# An antibody interface with a lipoyl-binding domain

A protein surface that mixes charged, polar and nonpolar groups poses an awkward chemical problem: a binder must cover the nonpolar patches while compensating the polar groups for the water they lose. Here that surface belongs to the lipoyl-binding domain of putative glycine cleavage system H protein 3 from Dictyostelium discoideum, and the binder is an antibody Fv.

Target sequence: TCTLGITKYASDQLKSIVNINLPDLNSTITRKQPFGNIESTKTVADLFSDVDGKAVLLNSDVIVDPTIVSHSPEDKGWLIKME

Starting design: VH: QVQLQQSGADLVRPGASVKLSCTASGFTIAEKNIHWVKQRPEQGLEWIGRILALNGNIKYAPKFQDKATLTADTSSNTAYLQLSSLTSEDTAVYYCGRIYTNASWGQGTTLTVSS VL: DIVMTQSQKLMSTSVGDRVSITCKASQIVGMQVAWYQQKPGQSPKPLIYLASFRHTGVPDRFTGSGSGTDFTLTINNVQSDDLADYFCLQYRFYPFTFGAGTKLELK

Folding the sequences together gives this model.
Amino acid sequence: TCTLGITKYASDQLKSIVNINLPDLNSTITRKQPFGNIESTKTVADLFSDVDGKAVLLNSDVIVDPTIVSHSPEDKGWLIKME
Amino acid sequence: QVQLQQSGADLVRPGASVKLSCTASGFTIAEKNIHWVKQRPEQGLEWIGRILALNGNIKYAPKFQDKATLTADTSSNTAYLQLSSLTSEDTAVYYCGRIYTNASWGQGTTLTVSS
Amino acid sequence: DIVMTQSQKLMSTSVGDRVSITCKASQIVGMQVAWYQQKPGQSPKPLIYLASFRHTGVPDRFTGSGSGTDFTLTINNVQSDDLADYFCLQYRFYPFTFGAGTKLELK
């Protein structure tokens, strides 16, 4: 089981995050293919996994409040958990 | 299996309002951005906007800002597109869908505005 | 608004041919471009996202390429089932915008 998110550096480059698109629960995540994206006020950033797996948990807190990704990207701002 | 089932064809008079529905199965709409698209034969596809019901975030294309209202009912797993002050320019097929990695679209709803 | 231009409105081809459908953005959109197929009376079917990634179930003969402003959908070994309208979509900047479409028909 691993946890996917973005780095503080990536969060800082996106500025004001306003929306997040995460995969369906239990969907297959393929290495080097995007699994979702993050929308900021000016751009969209695609999310990639370094490993293959299955999305087993989505962070509903960041869907409700995307600013969590901006303020706590490497802790509370995790995006999905994989097996 | 992911599916989006849209309401049936409708015939309405100019000046009226209509509310089109889009019911999801195989996923929960509350956590997904649901997009709406208008299609006319000679004008092609136009993005109307999208809604994320879980946080109430809605984005409209500027040309639809005063025409369209997006809502959702999480208890019935249904998204809605309301169109107001209908004119003949609103005659079109309307699609709901998901864009990007998990893209899927409903079958479309034909709206005819005629006097 | 970003204009997505598909300069070829109609293309005639034969089964077995290789066809390339182009789409040009009026400003840089990175790789945030998708391709859709639509047959008469049907909803658009997703083919490609992020310029080059095929959606599940899309045959390998469909490939997408390009970045920035110039994008191409290539269909190798065209089949009769591929006769349809093809649309590009940019989803980098609001409002999202579609190309006007390219109709592919048999000679």

Binder residues are marked HC for the heavy chain or LC for the light chain, and numbering runs sequentially along each chain. Each mutant is compared with the template, the best design up to that point. The structures and binding effects, however reasonable they seem, are computed and have not been measured.

## The Pro34 patch and the heavy-chain loops

The first mutant carries asparagine in place of HC Tyr100, asparagine in place of LC Phe53 and tyrosine in place of LC Arg92. In the starting design, HC Tyr100 rests against target Asn37, LC Phe53 covers target Gln33 and Pro34, and LC Arg92 hydrogen-bonds to target Thr43. Computed binding goes down sharply, and no reliable arrangement of the complex emerges. Removing two contacting rings is a plausible cause, though the three changes cannot be separated.

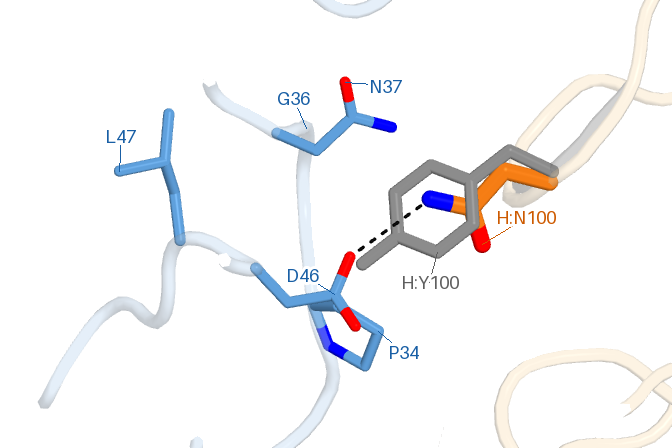
Asparagine (orange) in place of HC Tyr100 (gray), with target residues including Pro34, Asn37 and Asp46 in blue. Throughout, dashed lines are the polar contacts of just the one model drawn; the text goes by what most predictions agree on, which may be fewer bonds.

Phenylalanine in place of LC Leu50 enlarges a CDR-L2 side chain that touches target Pro34, Asp46 and Phe48. The mutant ranks about level with the template and is not kept. The ring meets the same three residues, while elsewhere HC Asn57 and LC Arg92 gain hydrogen bonds to the target backbone and HC Thr101 leaves target Phe35. In this setting, the two nonpolar side chains appear interchangeable.

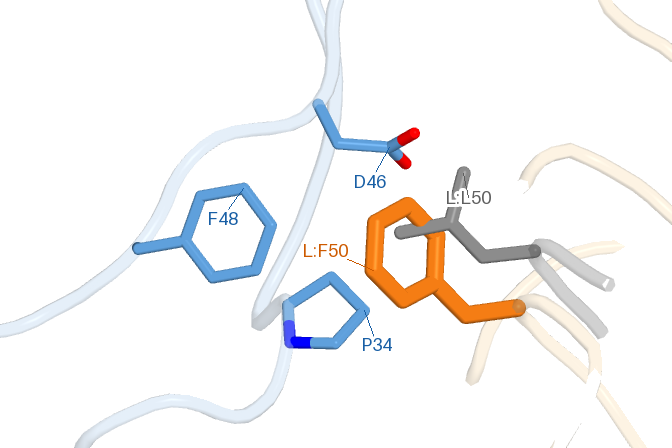
Phenylalanine in place of LC Leu50, beside target Pro34, Asp46 and Phe48.

The next mutant combines phenylalanine in place of HC Asn55, proline in place of HC Arg98 and aspartate in place of LC Leu50. HC Asn55 hydrogen-bonds to the backbone of target Ile63 and touches Val64, HC Arg98 forms a salt bridge with target Asp24, and LC Leu50 lies on the Pro34 patch. It ranks far worse, with no dependable model of the complex. Proline cannot keep the salt bridge and aspartate might repel target Asp46, but any of the changes could be responsible.

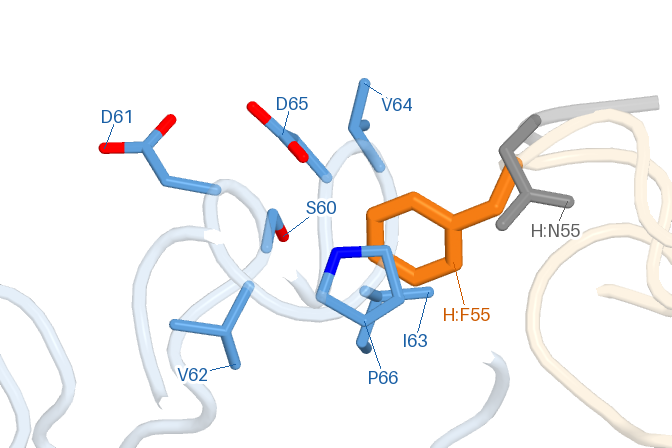
Phenylalanine in place of HC Asn55, laid onto the earlier design's pose near target Ile63 and Val64.

## Around target Asn21, Glu39 and Gln33

HC Asn33, in CDR-H1, hydrogen-bonds to target Asn19 and Asn21. With histidine in place of this asparagine, the design comes out far behind in the prediction. Its position on the target becomes uncertain, perhaps because the ring does not fit where the smaller amide does.

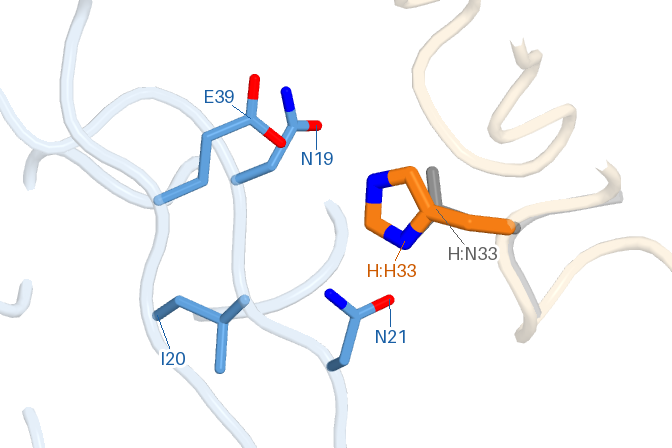
Histidine in place of HC Asn33, with target Asn19, Asn21 and Glu39.

Another mutant has lysine in place of HC Glu31, proline in place of HC Asn33 and phenylalanine in place of LC Tyr94. HC Glu31 hydrogen-bonds to target Ser60 and touches Ile63, HC Asn33 pairs with the two target asparagines, and LC Tyr94 hydrogen-bonds to target Glu39. Computed binding is essentially unchanged, so the template stands. The lysine keeps the bond to Ser60, the proline sits against Asn21, and HC Asn55 picks up a bond to Asn19. The phenylalanine lies along target Glu39, Lys42 and Val44, with a backbone hydrogen bond to Lys42. The new contacts may roughly offset those lost.

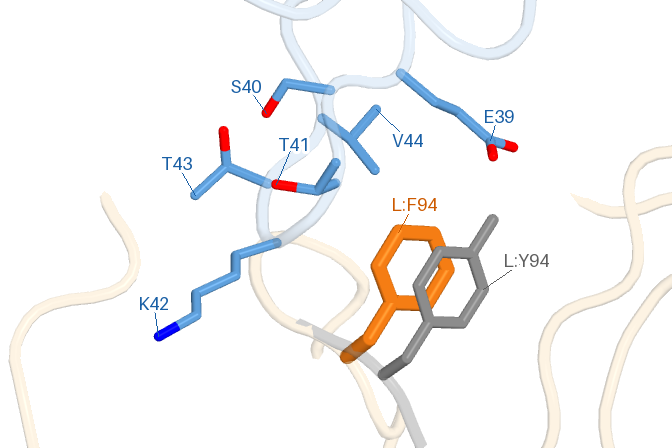
Phenylalanine in place of LC Tyr94, with the target segment from Glu39 to Val44.

Tryptophan in place of HC Asn33 again replaces the partner of target Asn19 and Asn21. This mutant ranks far worse and cannot be placed on the target with confidence. Since histidine fares similarly, while compact proline is tolerated alongside other changes, bulk is a likelier explanation than lost hydrogen bonds alone.

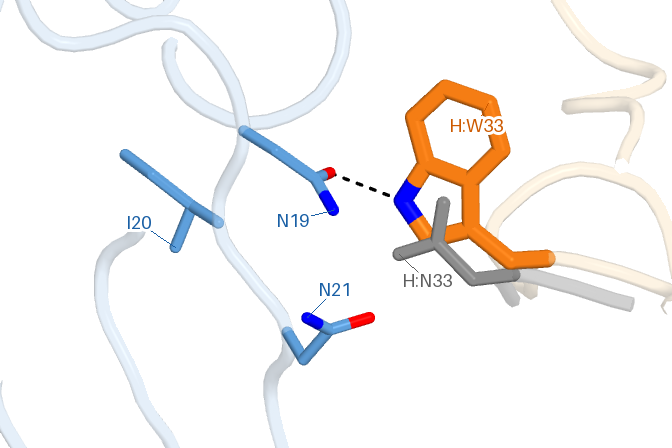
Tryptophan in place of HC Asn33, near target Asn19, Ile20 and Asn21.

In CDR-L2, leucine in place of LC Phe53 puts a branched aliphatic group where a ring covers target Gln33 and Pro34. Computed binding falls steeply. There is no trustworthy structure to inspect, but nonpolar character seems insufficient here. A flat aromatic face, which often stacks well on proline, may be what matters.

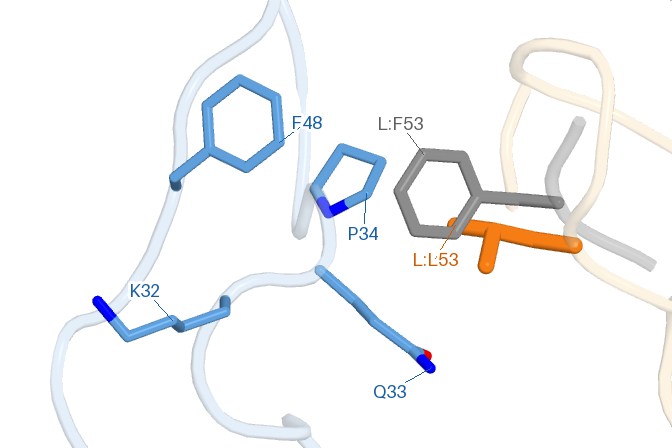
Leucine in place of LC Phe53, with target Lys32, Gln33, Pro34 and Phe48.

## The heavy chain near target Asp24 and Val18

Glutamine in place of HC Asn102 adds a methylene group to a CDR-H3 residue that only grazes target Leu22, Pro23 and Asp24. The mutant ranks better and becomes the template. The glutamine lies against Pro23 and Asp24 and hydrogen-bonds to the Asp24 backbone and to target Ser27. The extra length probably brings the same amide chemistry within reach of these partners.

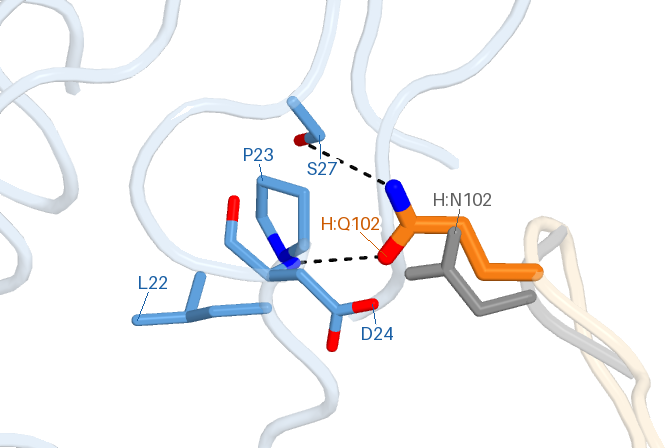
Glutamine in place of HC Asn102, with target Leu22, Pro23, Asp24 and Ser27.

Aspartate in place of HC Asn57 introduces a charge where CDR-H2 brushes target Val18. The prediction puts the two designs about even, and the asparagine stays. The aspartate is just as marginal a contact, which may explain the indifference, although HC Glu31 loses touch with target Ser60 and Ile63.

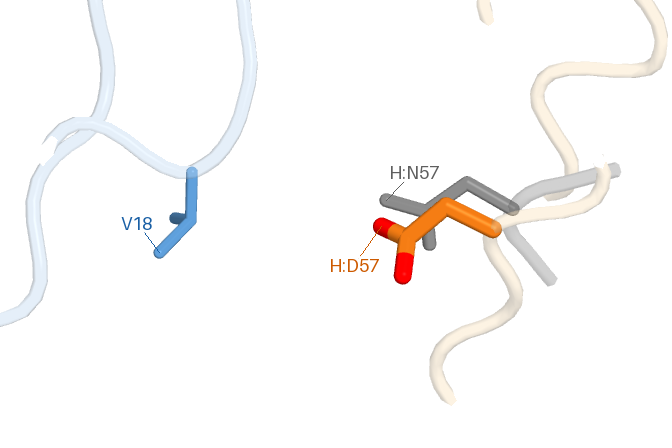
Aspartate in place of HC Asn57, beside target Val18.

## The target surface around Val44 and Asp46

Proline in place of HC Asn33 and phenylalanine in place of LC Tyr94 now return, together with arginine in place of LC Tyr91. In the template, HC Asn33 bonds to target Asn19 and Asn21 and LC Tyr94 to target Glu39, whereas LC Tyr91 has no lasting target contact. The mutant comes out ahead in the prediction, and all three changes are carried forward.

The arginine forms a salt bridge with target Asp46, while the proline and phenylalanine repeat their earlier contacts and HC Glu31 lets go of target Ser60 and Ile63. The salt bridge is an attractive explanation, because the earlier mutant sharing the other two changes showed no gain. However, that mutant also differed at HC positions 31 and 102, so the arginine's contribution is not isolated.

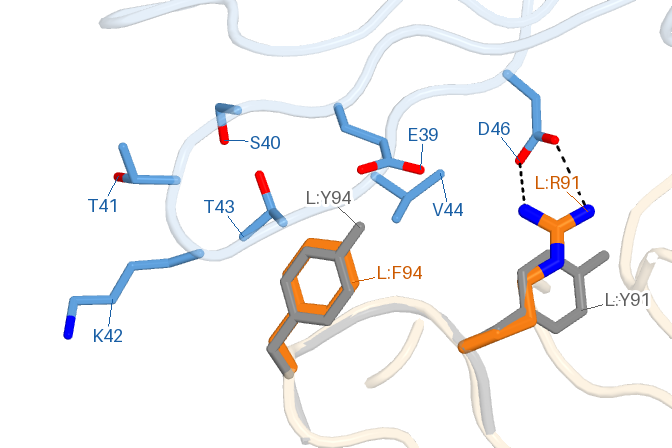
Phenylalanine in place of LC Tyr94 and arginine in place of LC Tyr91, with the old binder laid onto the new pose near target Glu39, Lys42, Val44 and Asp46.

Phenylalanine in place of LC Leu50 is tested again, in a template where the leucine touches target Pro34 and Phe48 but no longer Asp46. Computed binding goes up, and the change joins the template. The ring spans all three residues, while HC Asn57 slips away from target Val18. The larger side chain may help now because it restores a contact that leucine still made in the starting design.

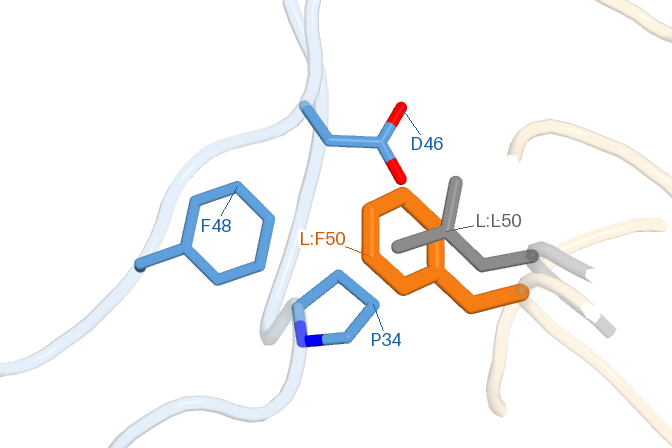
Phenylalanine in place of LC Leu50, with target Pro34, Asp46 and Phe48.

The following mutant has tyrosine in place of HC Thr101, lysine in place of LC Phe50 and isoleucine in place of LC Phe96. HC Thr101 hydrogen-bonds to the backbone of target Pro34, LC Phe50 covers the patch just described, and LC Phe96 touches target Val44. It falls far behind the template in the prediction.

The tyrosine reaches target Pro23, Pro34, Phe35 and Gly36, and the lysine forms a salt bridge with target Asp46. However, the threonine's hydrogen bond is gone and the isoleucine makes no stable contact. HC Tyr100 also loses target Asn37 and Glu39, and LC Gln32 its bond to Asp46. These losses apparently outweigh the additions, though no single change can be blamed.

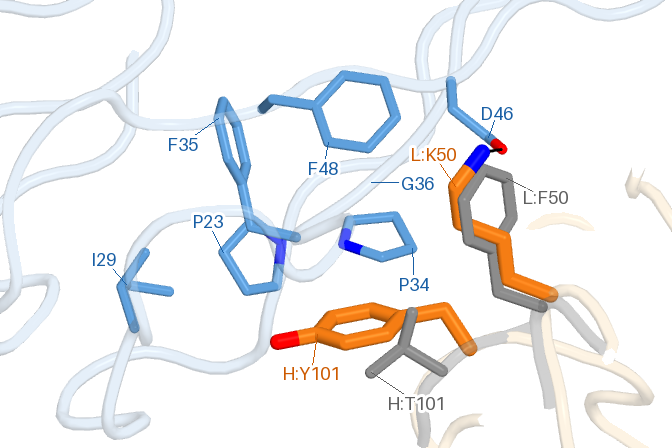
Tyrosine in place of HC Thr101 and lysine in place of LC Phe50, near target Pro23, Pro34, Phe35, Asp46 and Phe48.

## Nonpolar contacts in CDR-H2 and the light chain

Valine in place of HC Leu52 shortens a side chain that touches target Asn19 and Ile63. This mutant ranks better and takes over as the template. The valine keeps only the Asn19 contact, but HC Asn57 now meets target Val18 and HC Lys59 meets target Thr41. The smaller residue may let the rest of CDR-H2 settle closer to the target.

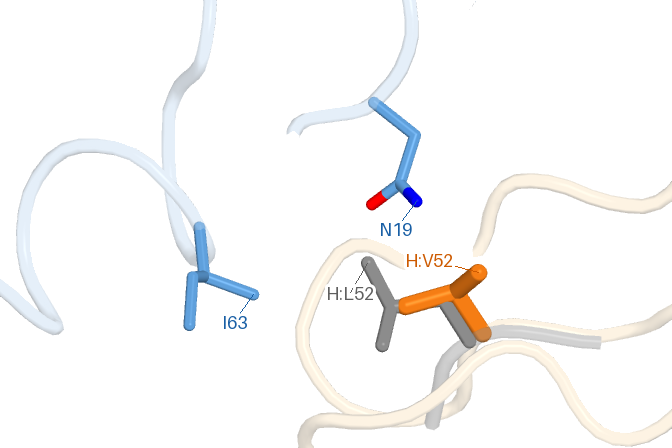
Valine in place of HC Leu52, with target Asn19 and Ile63.

Tyrosine in place of LC Phe50 adds a hydroxyl to the ring over target Pro34, Asp46 and Phe48. Computed binding holds steady, and phenylalanine is retained. The contacts are the same, suggesting that the ring does the work and the hydroxyl adds little.

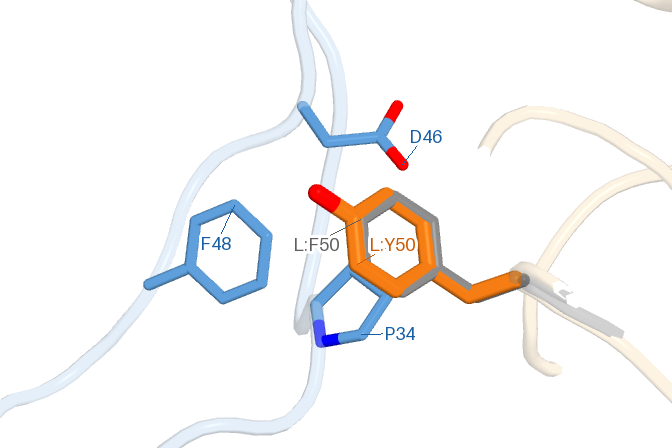
Tyrosine in place of LC Phe50, beside target Pro34, Asp46 and Phe48.

Methionine in place of LC Phe93 exchanges the CDR-L3 ring resting on target Thr43 for a flexible chain. The ranking scarcely moves, leaving the template as it is. Methionine also reaches Thr43, although LC Phe53 loses its contact with target Pro34. An aromatic ring seems dispensable at LC position 93.

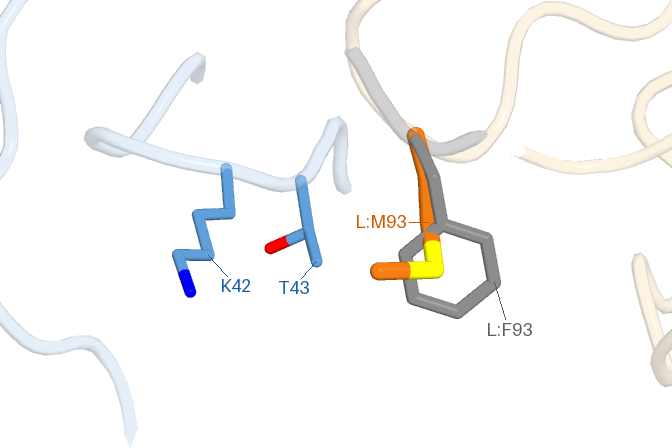
Methionine in place of LC Phe93, near target Lys42 and Thr43.

## The interface as a whole

The best design overall carries HC Pro33, Val52 and Gln102 with LC Phe50, Arg91 and Phe94. It ranks far better than the starting design, and its interface is predicted with confidence.

Final design: VH: QVQLQQSGADLVRPGASVKLSCTASGFTIAEKPIHWVKQRPEQGLEWIGRIVALNGNIKYAPKFQDKATLTADTSSNTAYLQLSSLTSEDTAVYYCGRIYTQASWGQGTTLTVSS VL: DIVMTQSQKLMSTSVGDRVSITCKASQIVGMQVAWYQQKPGQSPKPLIYFASFRHTGVPDRFTGSGSGTDFTLTINNVQSDDLADYFCLQRRFFPFTFGAGTKLELK

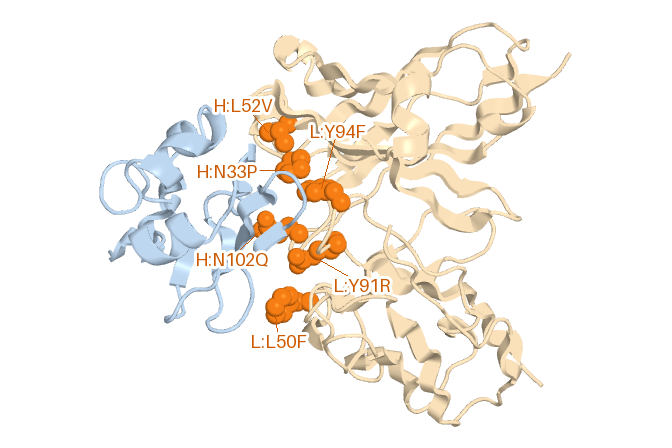
The whole final complex, with the target in pale blue, the binder in pale orange and the side chains that differ from the start as orange spheres.

The predictions favor a binder that answers the target's carboxylates with positive charges. In the best design, HC Lys32 and Arg98 pair with target Asp24, HC Arg50 with target Glu39, and LC Arg91 with target Asp46, although none of these pairs is tested alone. Hydrogen bonds from HC Tyr100, HC Thr101 and LC Gln32 accompany them, and HC position 102 does better with an amide long enough to reach the Asp24 backbone.

Over target Pro34, the predictions favor aromatic rings: phenylalanine at LC position 53 and, in the later templates, phenylalanine or tyrosine at LC position 50. LC Phe94 and Phe96 cover target Val44. Opposite target Asn19 and Asn21, compact side chains are preferred, namely asparagine or proline at HC position 33 and valine at HC position 52. HC position 57 and LC position 93 tolerate the replacements tried.

The clearest things to avoid are bulky aromatic residues at HC position 33 and loss of the ring at LC position 53. A charge at LC position 50 and replacement of HC Arg98, Tyr100 or Thr101 also warrant caution, though that evidence comes only from mutants with several changes.